The target is a DUF3244 domain-containing protein from Bacteroidales: MKKNKGERPRMPAMITVDCWYGNGELSIEFRDPEGECDITVTDTATGFTVTDTFDSTLPYTIYIGTPQSATITLSTEEGNTYYGEIH

We start from this 90-residue minibinder: MIKLEELPEIFRPSNYSDLPPDSGIFLYDAEYEGYIFLFVFNKFTNLLYILYAEPDKKYNYKRIPFKELEKKFPELAKLVKLLVKELKKQ

Backbone model:
């Protein structure tokens, strides 16, 4: 399963979001917290979508099932958006 | 072998994913007050995931914490406690 990290530097410090997927569970960890984060995970084949809001200061895990492919979108209270994919 | 005779009838085993039996993941769904709930329990981490959707939006699930379930659906939350208690015996 392919996992993505933060997509680009924002300023002098690199902003990194670590993602892991296994056993139907998606885990996310911000190296530099950005407040509340909205997450959307969409199964690209079925359109099945899971949404939540979490505190980026804490490690986060959510069940998303076993999609063959999915997109992950994160939107933070600081106004940043991050994109990832699961294959 | 744990008997699930005390498991409320509202909970049905779910076929939401193709995880193997040794994954430690237990999935149950329920219909309650016009919503469809998916309850997912990981017996190795003791994490419970609560997802719900409106019937006409069955592809759009939102996760809620247990405290929100207790606030909005107090009787269902009592049944979920029984479900988790039985699943922890596994």
């Amino acid at each position: 399963m392919k996992k993505n990290k933060g997509e680009r530097p924002r300023m002098p410090a690199m902003i990194t979001v670590d993602c892991w997927y296994g056993n139907g569970e998606l885990s996310i960890e911000f190296r530099d917290p950005e407040g509340e984060c909205d997450i959307t995970v969409t199964d690209t084949a079925t359109g099945f979508t899971v949404t939540d809001t979490f505190d980026s200061t804490l490690p986060y895990t959510i069940y998303i099932g076993t999609p063959q492919s999915a997109t992950i979108t994160l939107s933070t209270e600081e106004g940043n958006t991050y994109y990832g994919e699961i294959h | 072998m744990i008997k699930l005779e005390e498991l409320p009838e509202i909970f049905r085993p779910s076929n939401y994913s193709d995880l193997p039996p040794d994954s430690g993941i237990f999935l149950y769904d329920a219909e309650y007050e016009g919503y469809i709930f998916l309850f997912v329990f990981n017996k190795f981490t003791n994490l419970l995931y609560i997802l719900y959707a409106e019937p006409d939006k069955k592809y759009n699930y939102k996760r809620i914490p247990f405290k929100e379930l207790e606030k909005k659906f107090p009787e269902l939350a009592k049944l979920v406690k029984l479900l988790v208690k039985e699943l922890k015996k596994q």

All the structures and effects we discuss come from computation, and none has been measured in an experiment.

## Mutant 1: R63→W

We begin with R63→W, which is predicted to impair binding severely. In the starting design, this arginine on the binder's fourth strand pairs its backbone with target T51. It also forms a salt bridge with target D52, lies against I62 and hydrogen-bonds to the backbone of T61. With tryptophan, there is no reliable model of the complex, plausibly because a bulky, neutral ring cannot replace that charge pairing.

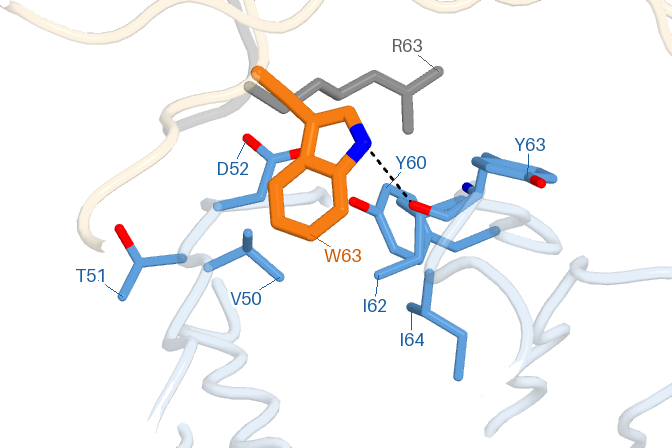
R63→W near target T51, D52 and I62, with the old side chain gray, the new one orange and target residues blue. These views use one predicted model apiece and draw its polar contacts as dashes; the text follows the consensus of the predictions, so the two can differ.

## Mutant 2: S17→Q/L19→Y/K58→I

Next is S17→Q/L19→Y/K58→I, predicted to be very harmful. All three sit in binder loops. Glutamine 17 gives up serine's hydrogen bond to target Y63 and reaches G65 and T66 instead. Tyrosine 19 hydrogen-bonds to target Y63 but loses leucine's contact with N23, while position 58 has no lasting contact before or after. We cannot divide the blame from this mutant alone.

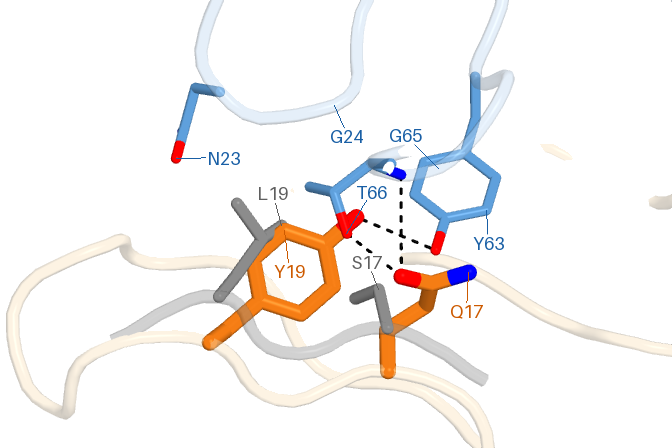
S17→Q and L19→Y beside target N23, Y63, G65 and T66.

## Mutant 3: R63→E

R63→E is predicted to impair binding greatly. It puts a negative charge where the binder's arginine pairs with target D52, and the binder can no longer be placed with confidence. Losing the salt bridge is a likely cause, perhaps compounded by repulsion between the acids.

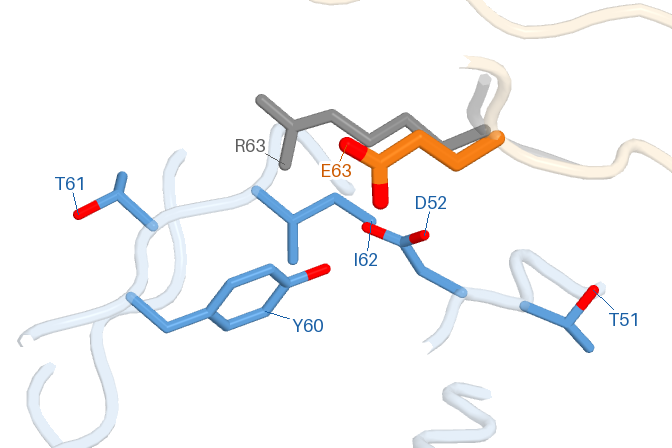
R63→E, overlaid on the working design's pose, near target D52 and I62.

## Mutant 4: L19→Y

On its own, L19→Y is predicted to be harmful. The loop residue again gains a hydrogen bond to target Y63, stays against T66 and loses N23, suggesting that leucine fits this spot better than a larger ring. The damage is smaller than in mutant 2, so the other mutations there probably contribute.

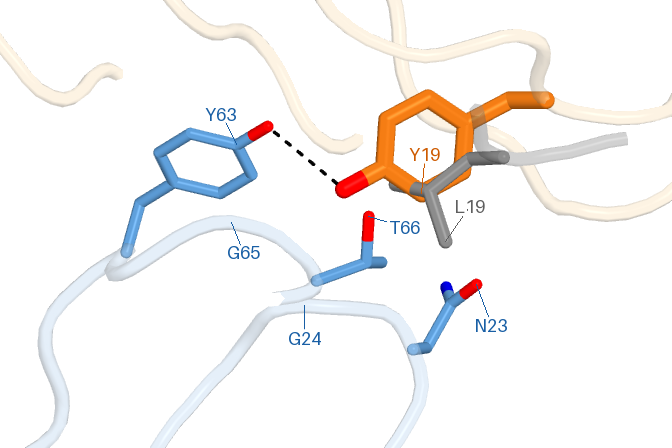
L19→Y among target N23, Y63 and T66.

## Mutant 5: Y16→E/N60→L/Y61→I

The combination Y16→E/N60→L/Y61→I is predicted to be harmless, though no improvement. Binder loop position 16 leaves target F48 and Y63, and its neighbor S17 loses its hydrogen bond to Y63. On the fourth strand, leucine 60 settles against target T49, while isoleucine 61 trades target F48 for V50 and retains its backbone pairing with T49 and T51. Gains may offset losses, and the working design stays unchanged.

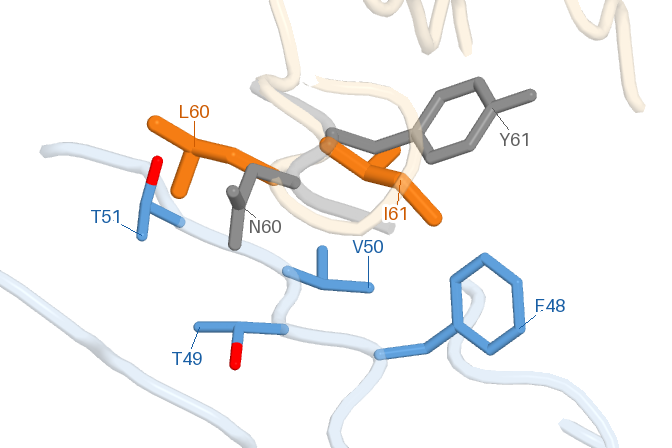
N60→L and Y61→I along target F48, T49, V50 and T51.

## Mutant 6: Y49→F

Y49→F removes just a hydroxyl group and is predicted to impair binding. The ring, on the binder's third strand, still rests against target E25, T61, I62 and Y63, but the hydrogen bond to E25 is gone. Binder R63 also loses its bond to the target T61 backbone. The hydroxyl, a good donor to a carboxylate, appears to add something that packing cannot supply.

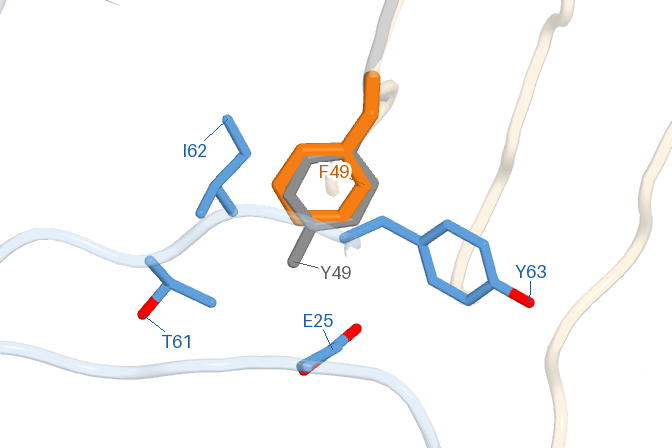
Y49→F facing target E25, T61, I62 and Y63.

## Mutant 7: Y59→S

With Y59→S, predicted binding is about the same, and we keep the working design. The small serine loses tyrosine's contact with target F48, yet this loop position still pairs its backbone with target T49. That bond needs no particular side chain, which may be why the ring is dispensable.

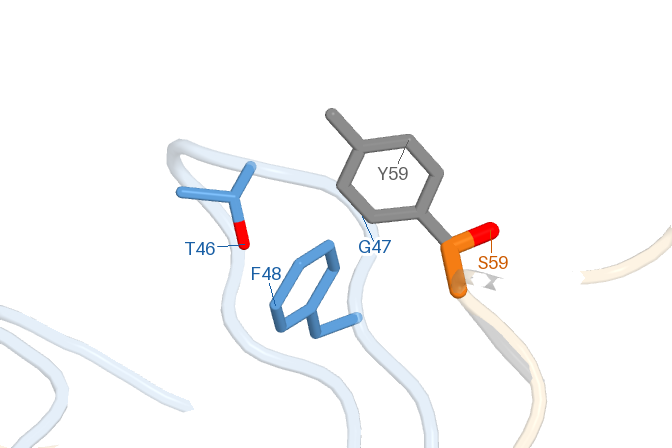
Y59→S near target T46, G47 and F48.

## Mutant 8: Y16→R/D18→K/Y59→K

Now we have Y16→R/D18→K/Y59→K, which is predicted to improve binding. Lysine 59 keeps the packing against target F48 and the backbone pairing with T49, and adds a hydrogen bond to the T46 backbone. Lysine suits such a job, having a greasy stem and a polar tip. Arginine 16 only grazes target F48 and loses Y63, while lysine 18 preserves the backbone hydrogen bond to target T66.

These loop mutations also make the binder more positive. Either the new bond or the charge could help, but we cannot credit any single mutation. All three go forward into the new working design.

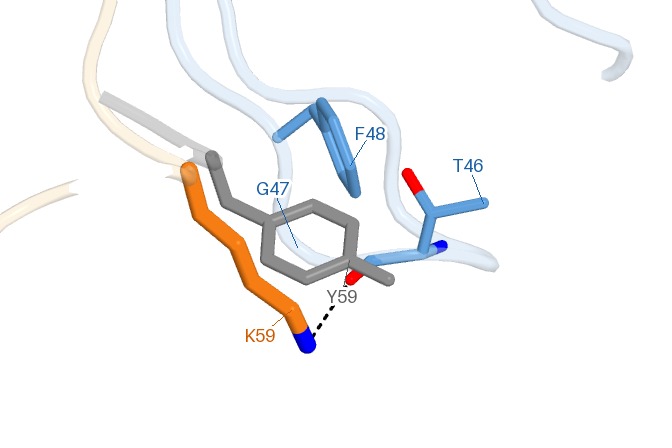
Y59→K beside target T46, G47 and F48.

## Mutant 9: K59→L

K59→L is predicted to be neutral, so lysine stays. Leucine loses the hydrogen bond to target T46 but lies against G47 and F48 and keeps the pairing with T49. Binder I25 also picks up contact with target Y63. The bond to T46 therefore seems replaceable.

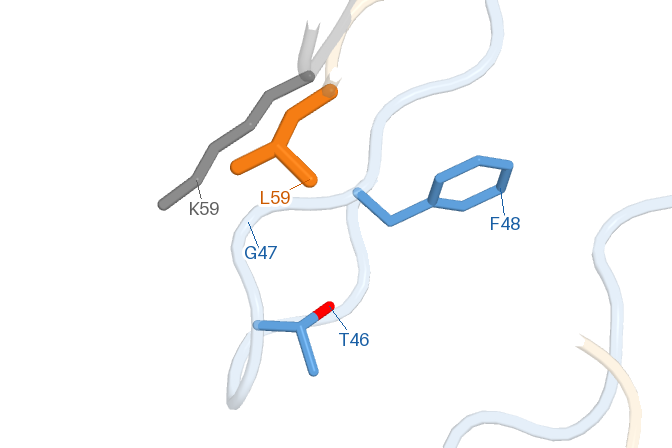
K59→L next to target T46, G47 and F48.

## Mutant 10: P20→N/V40→M/R63→H

P20→N/V40→M/R63→H is predicted to be very harmful, leaving no trustworthy bound arrangement. In the working design, loop residue P20 has no persistent target contact, and V40, on the second strand, touches target Y63. Histidine is shorter than arginine and mostly neutral, making it a poor partner for target D52. That fits the earlier results at binder position 63, although the other mutations may contribute.

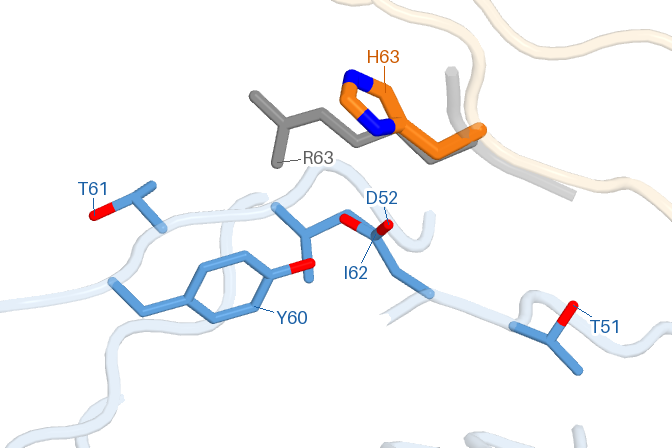
R63→H near target T51, D52 and I62.

## Mutant 11: Y49→D

Y49→D is predicted to impair binding severely, and no dependable complex emerges. Aspartate lacks the ring that covers target T61, I62 and Y63, and it would offer target E25 a like charge in place of a hydrogen-bond donor. Set beside the milder phenylalanine result, this suggests that both ring and hydroxyl matter.

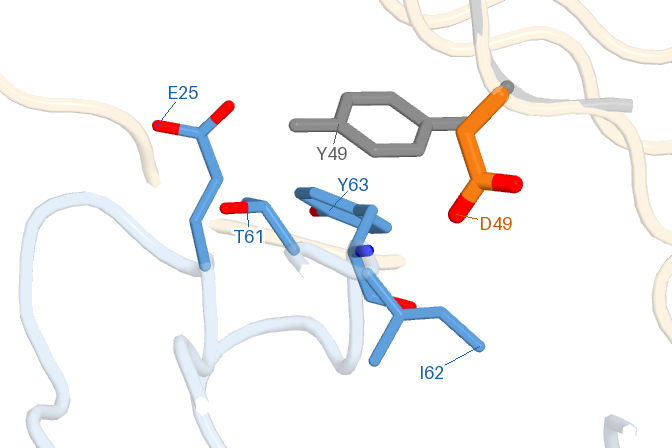
Y49→D, overlaid on the working design's pose, near target E25, T61, I62 and Y63.

## Mutant 12: P20→R/V40→A/K62→Q

For P20→R/V40→A/K62→Q, the prediction is a large loss of binding, with the binder's placement uncertain. Shrinking V40 could remove packing against target Y63, and replacing P20 could loosen its loop. Binder K62, on the fourth strand, only brushes target T51 to begin with. The contacts do not identify a culprit.

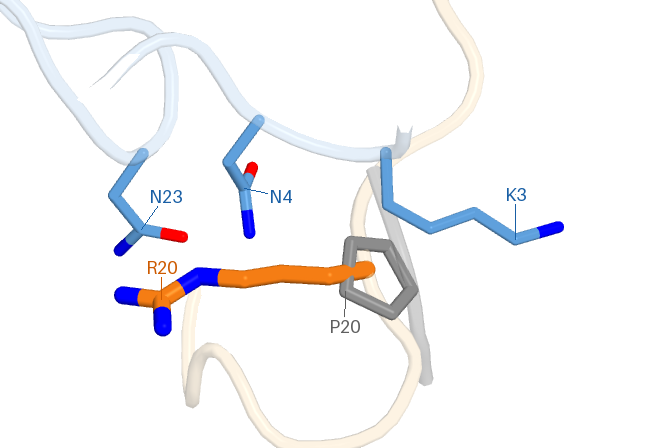
P20→R, overlaid on the working design's pose, near target K3, N4 and N23.

## Mutant 13: I25→R/Y61→F/R63→Y

I25→R/Y61→F/R63→Y is predicted to be highly damaging and yields no credible docked structure. Binder I25, on the first strand, skims target N23, E25 and Y63, where arginine would need more room. Phenylalanine 61 retains a ring that could meet target F48. Losing the salt bridge from binder R63 to target D52 is a natural suspect, though it is not isolated here.

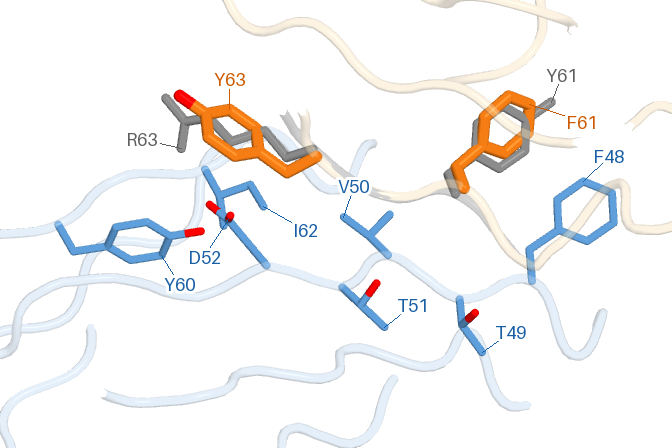
Y61→F and R63→Y, overlaid on the working design's pose, along target F48 through D52.

## Mutant 14: N60→D

N60→D barely alters the side chain's shape and is predicted to impair binding greatly. In the working design, this fourth-strand asparagine hydrogen-bonds to target T49. With aspartate, the complex cannot be modelled reliably. A negative charge may be unwelcome beside the paired strands, but the contacts alone do not explain so large an effect.

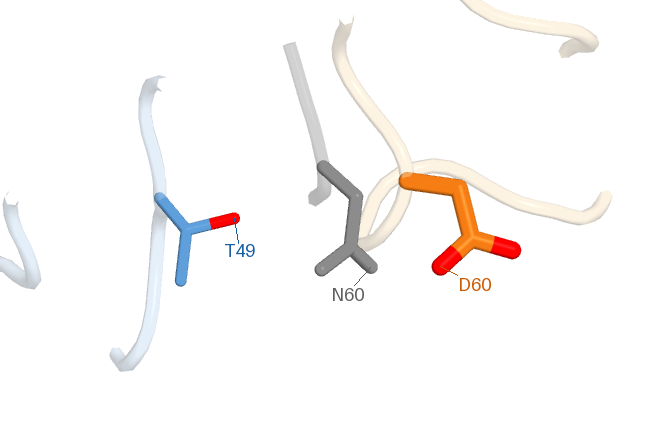
N60→D, overlaid on the working design's pose, beside target T49.

## Mutant 15: S17→D

S17→D is predicted to be helpful. Aspartate keeps serine's hydrogen bond to target Y63, adds bonds to T66 and its backbone, and nestles against Y63, G65 and T66. Nearby, binder L19 gains packing against target Y63, and binder S23 and I25 against target N23, although S23 loses its backbone hydrogen bond there.

A short carboxylate seems well suited to accepting bonds from this cluster of hydroxyl and backbone groups. We carry S17→D forward in the working design.

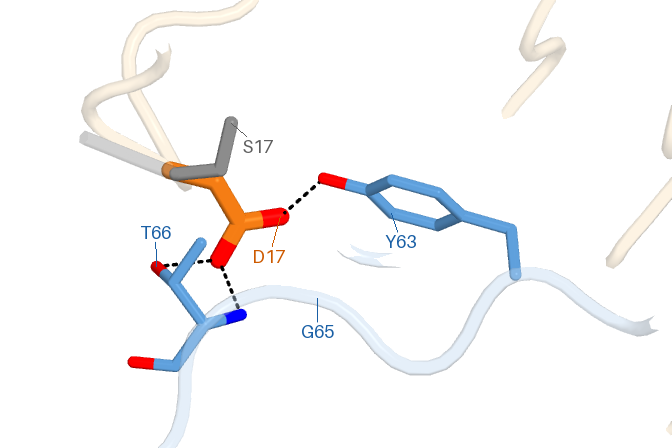
S17→D among target Y63, G65 and T66.

## Mutant 16: N60→H

N60→H is predicted to be harmless, but brings no gain and is not kept. Histidine makes only glancing contact with target T49, losing asparagine's hydrogen bond. That bond thus looks optional, which points toward charge as the trouble with aspartate here.

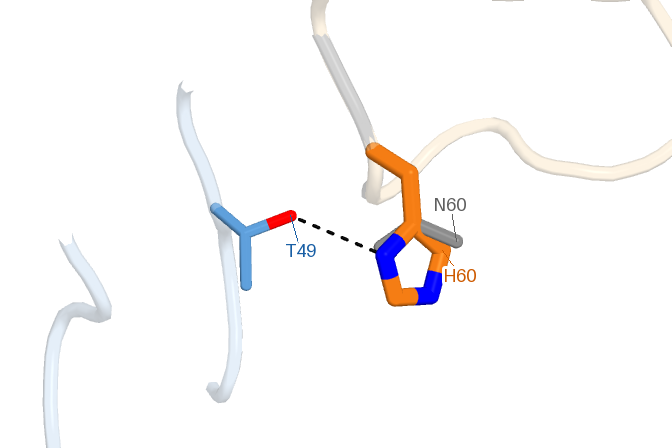
N60→H beside target T49.

## Mutant 17: L27→F/Y49→S/R63→S

Together, L27→F/Y49→S/R63→S are predicted to impair binding severely. Phenylalanine 27, on the first strand, still meets target Y63. Serine 49 hardly reaches the target, giving up tyrosine's packing and its bond to E25. Serine 63 keeps the backbone pairing and hydrogen-bonds to target D52, but loses the salt bridge and the I62 contact.

Elsewhere, binder L47 gains contact with target T61, while binder D17 and S23 lose some of theirs. The serines probably leave too much unfilled, though we cannot separate the mutations' effects.

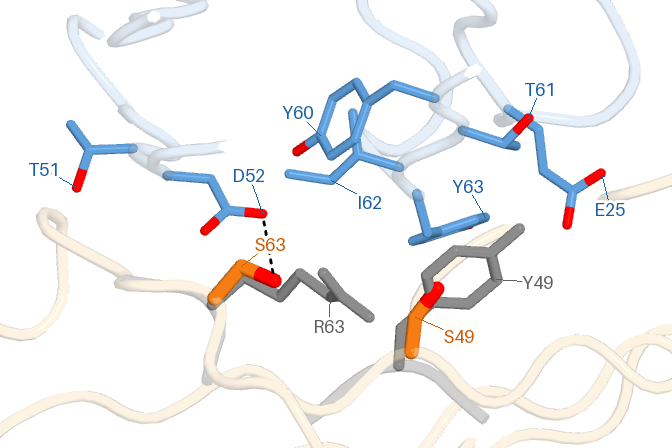
Y49→S and R63→S facing target E25, D52, I62 and Y63.

## Mutant 18: L51→F/K59→Y/R63→Y

L51→F/K59→Y/R63→Y is predicted to be very harmful. On the third strand, phenylalanine 51 turns a faint contact into packing against target V50, I62 and Y63, and binder R16 and I25 gain packing too. However, tyrosine 63 loses both the salt bridge to target D52 and the backbone pairing with T51. Binder positions 59 and 60 lose their side-chain bonds to target T46 and T49, respectively. The extra packing apparently cannot make up for these polar losses.

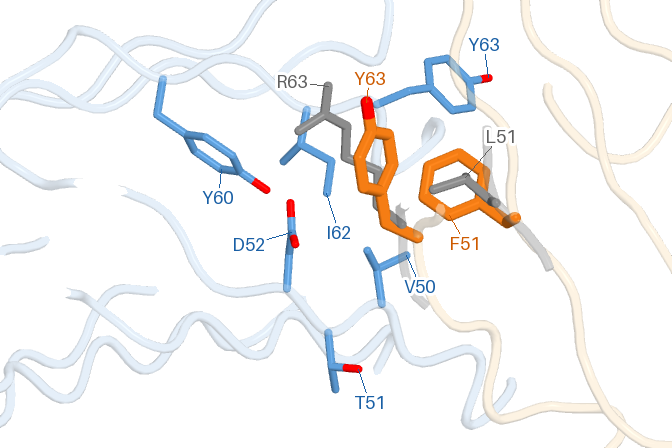
L51→F and R63→Y near target V50, D52, I62 and Y63.

## Mutant 19: I25→V

I25→V is predicted to make little difference and is not adopted. Isoleucine rests against target N23 and E25, whereas the shorter valine only skims them and Y63. This bit of first-strand packing seems to contribute little.

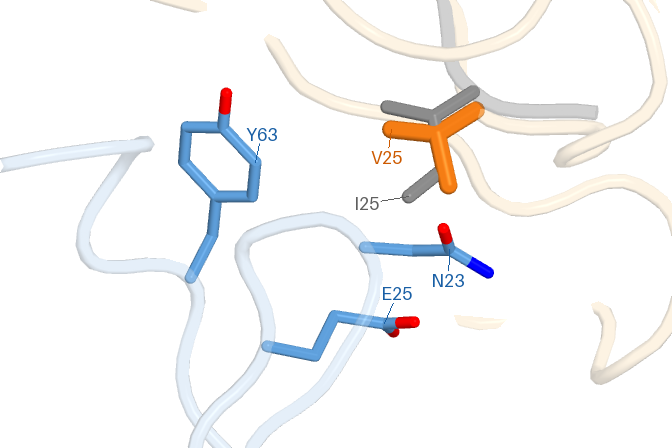
I25→V beside target N23, E25 and Y63.

## What this target wants

The best design overall carries Y16→R/S17→D/D18→K/Y59→K, from mutants 8 and 15. It is predicted to bind better than the starting design, and its interface is modelled with confidence.

Here is its sequence: MIKLEELPEIFRPSNRDKLPPDSGIFLYDAEYEGYIFLFVFNKFTNLLYILYAEPDKKKNYKRIPFKELEKKFPELAKLVKLLVKELKKQ

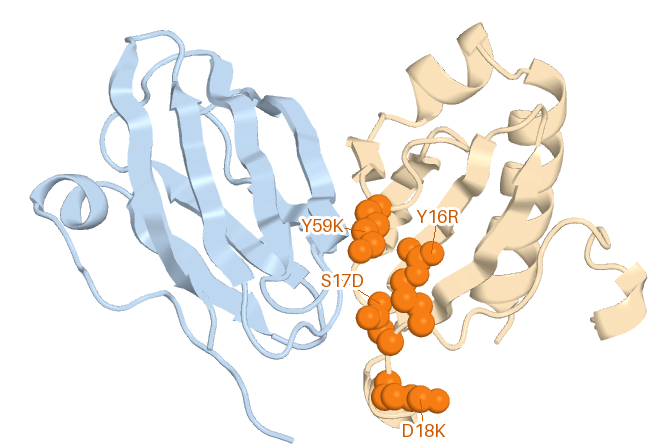
The whole final complex, with the target pale blue, the binder pale orange and side chains that differ from the start as orange spheres.

The predictions favor a binder that pairs backbone to backbone with the target strand at T49 and T51, through binder positions 59, 61 and 63. At binder position 63 they favor arginine, which reaches target D52 and lies against I62. Every mutant that replaces it fares far worse. At binder position 49 they favor tyrosine, with its ring against target T61, I62 and Y63 and its hydroxyl bonded to E25.

In the binder loop facing target Y63 and T66, the preference is for aspartate at 17, and for leucine over tyrosine at 19. Binder L27 and V40 add hydrophobic contact with target Y63, although neither is tested alone. Basic residues at binder positions 16, 18 and 59 are favored as a set, while 59 itself tolerates quite different side chains and 25 accepts valine.

Finally, the predictions argue against acids at binder positions 49, 60 and 63, against removing the hydroxyl of binder Y49, and against trading the salt bridge to target D52 for aromatic bulk.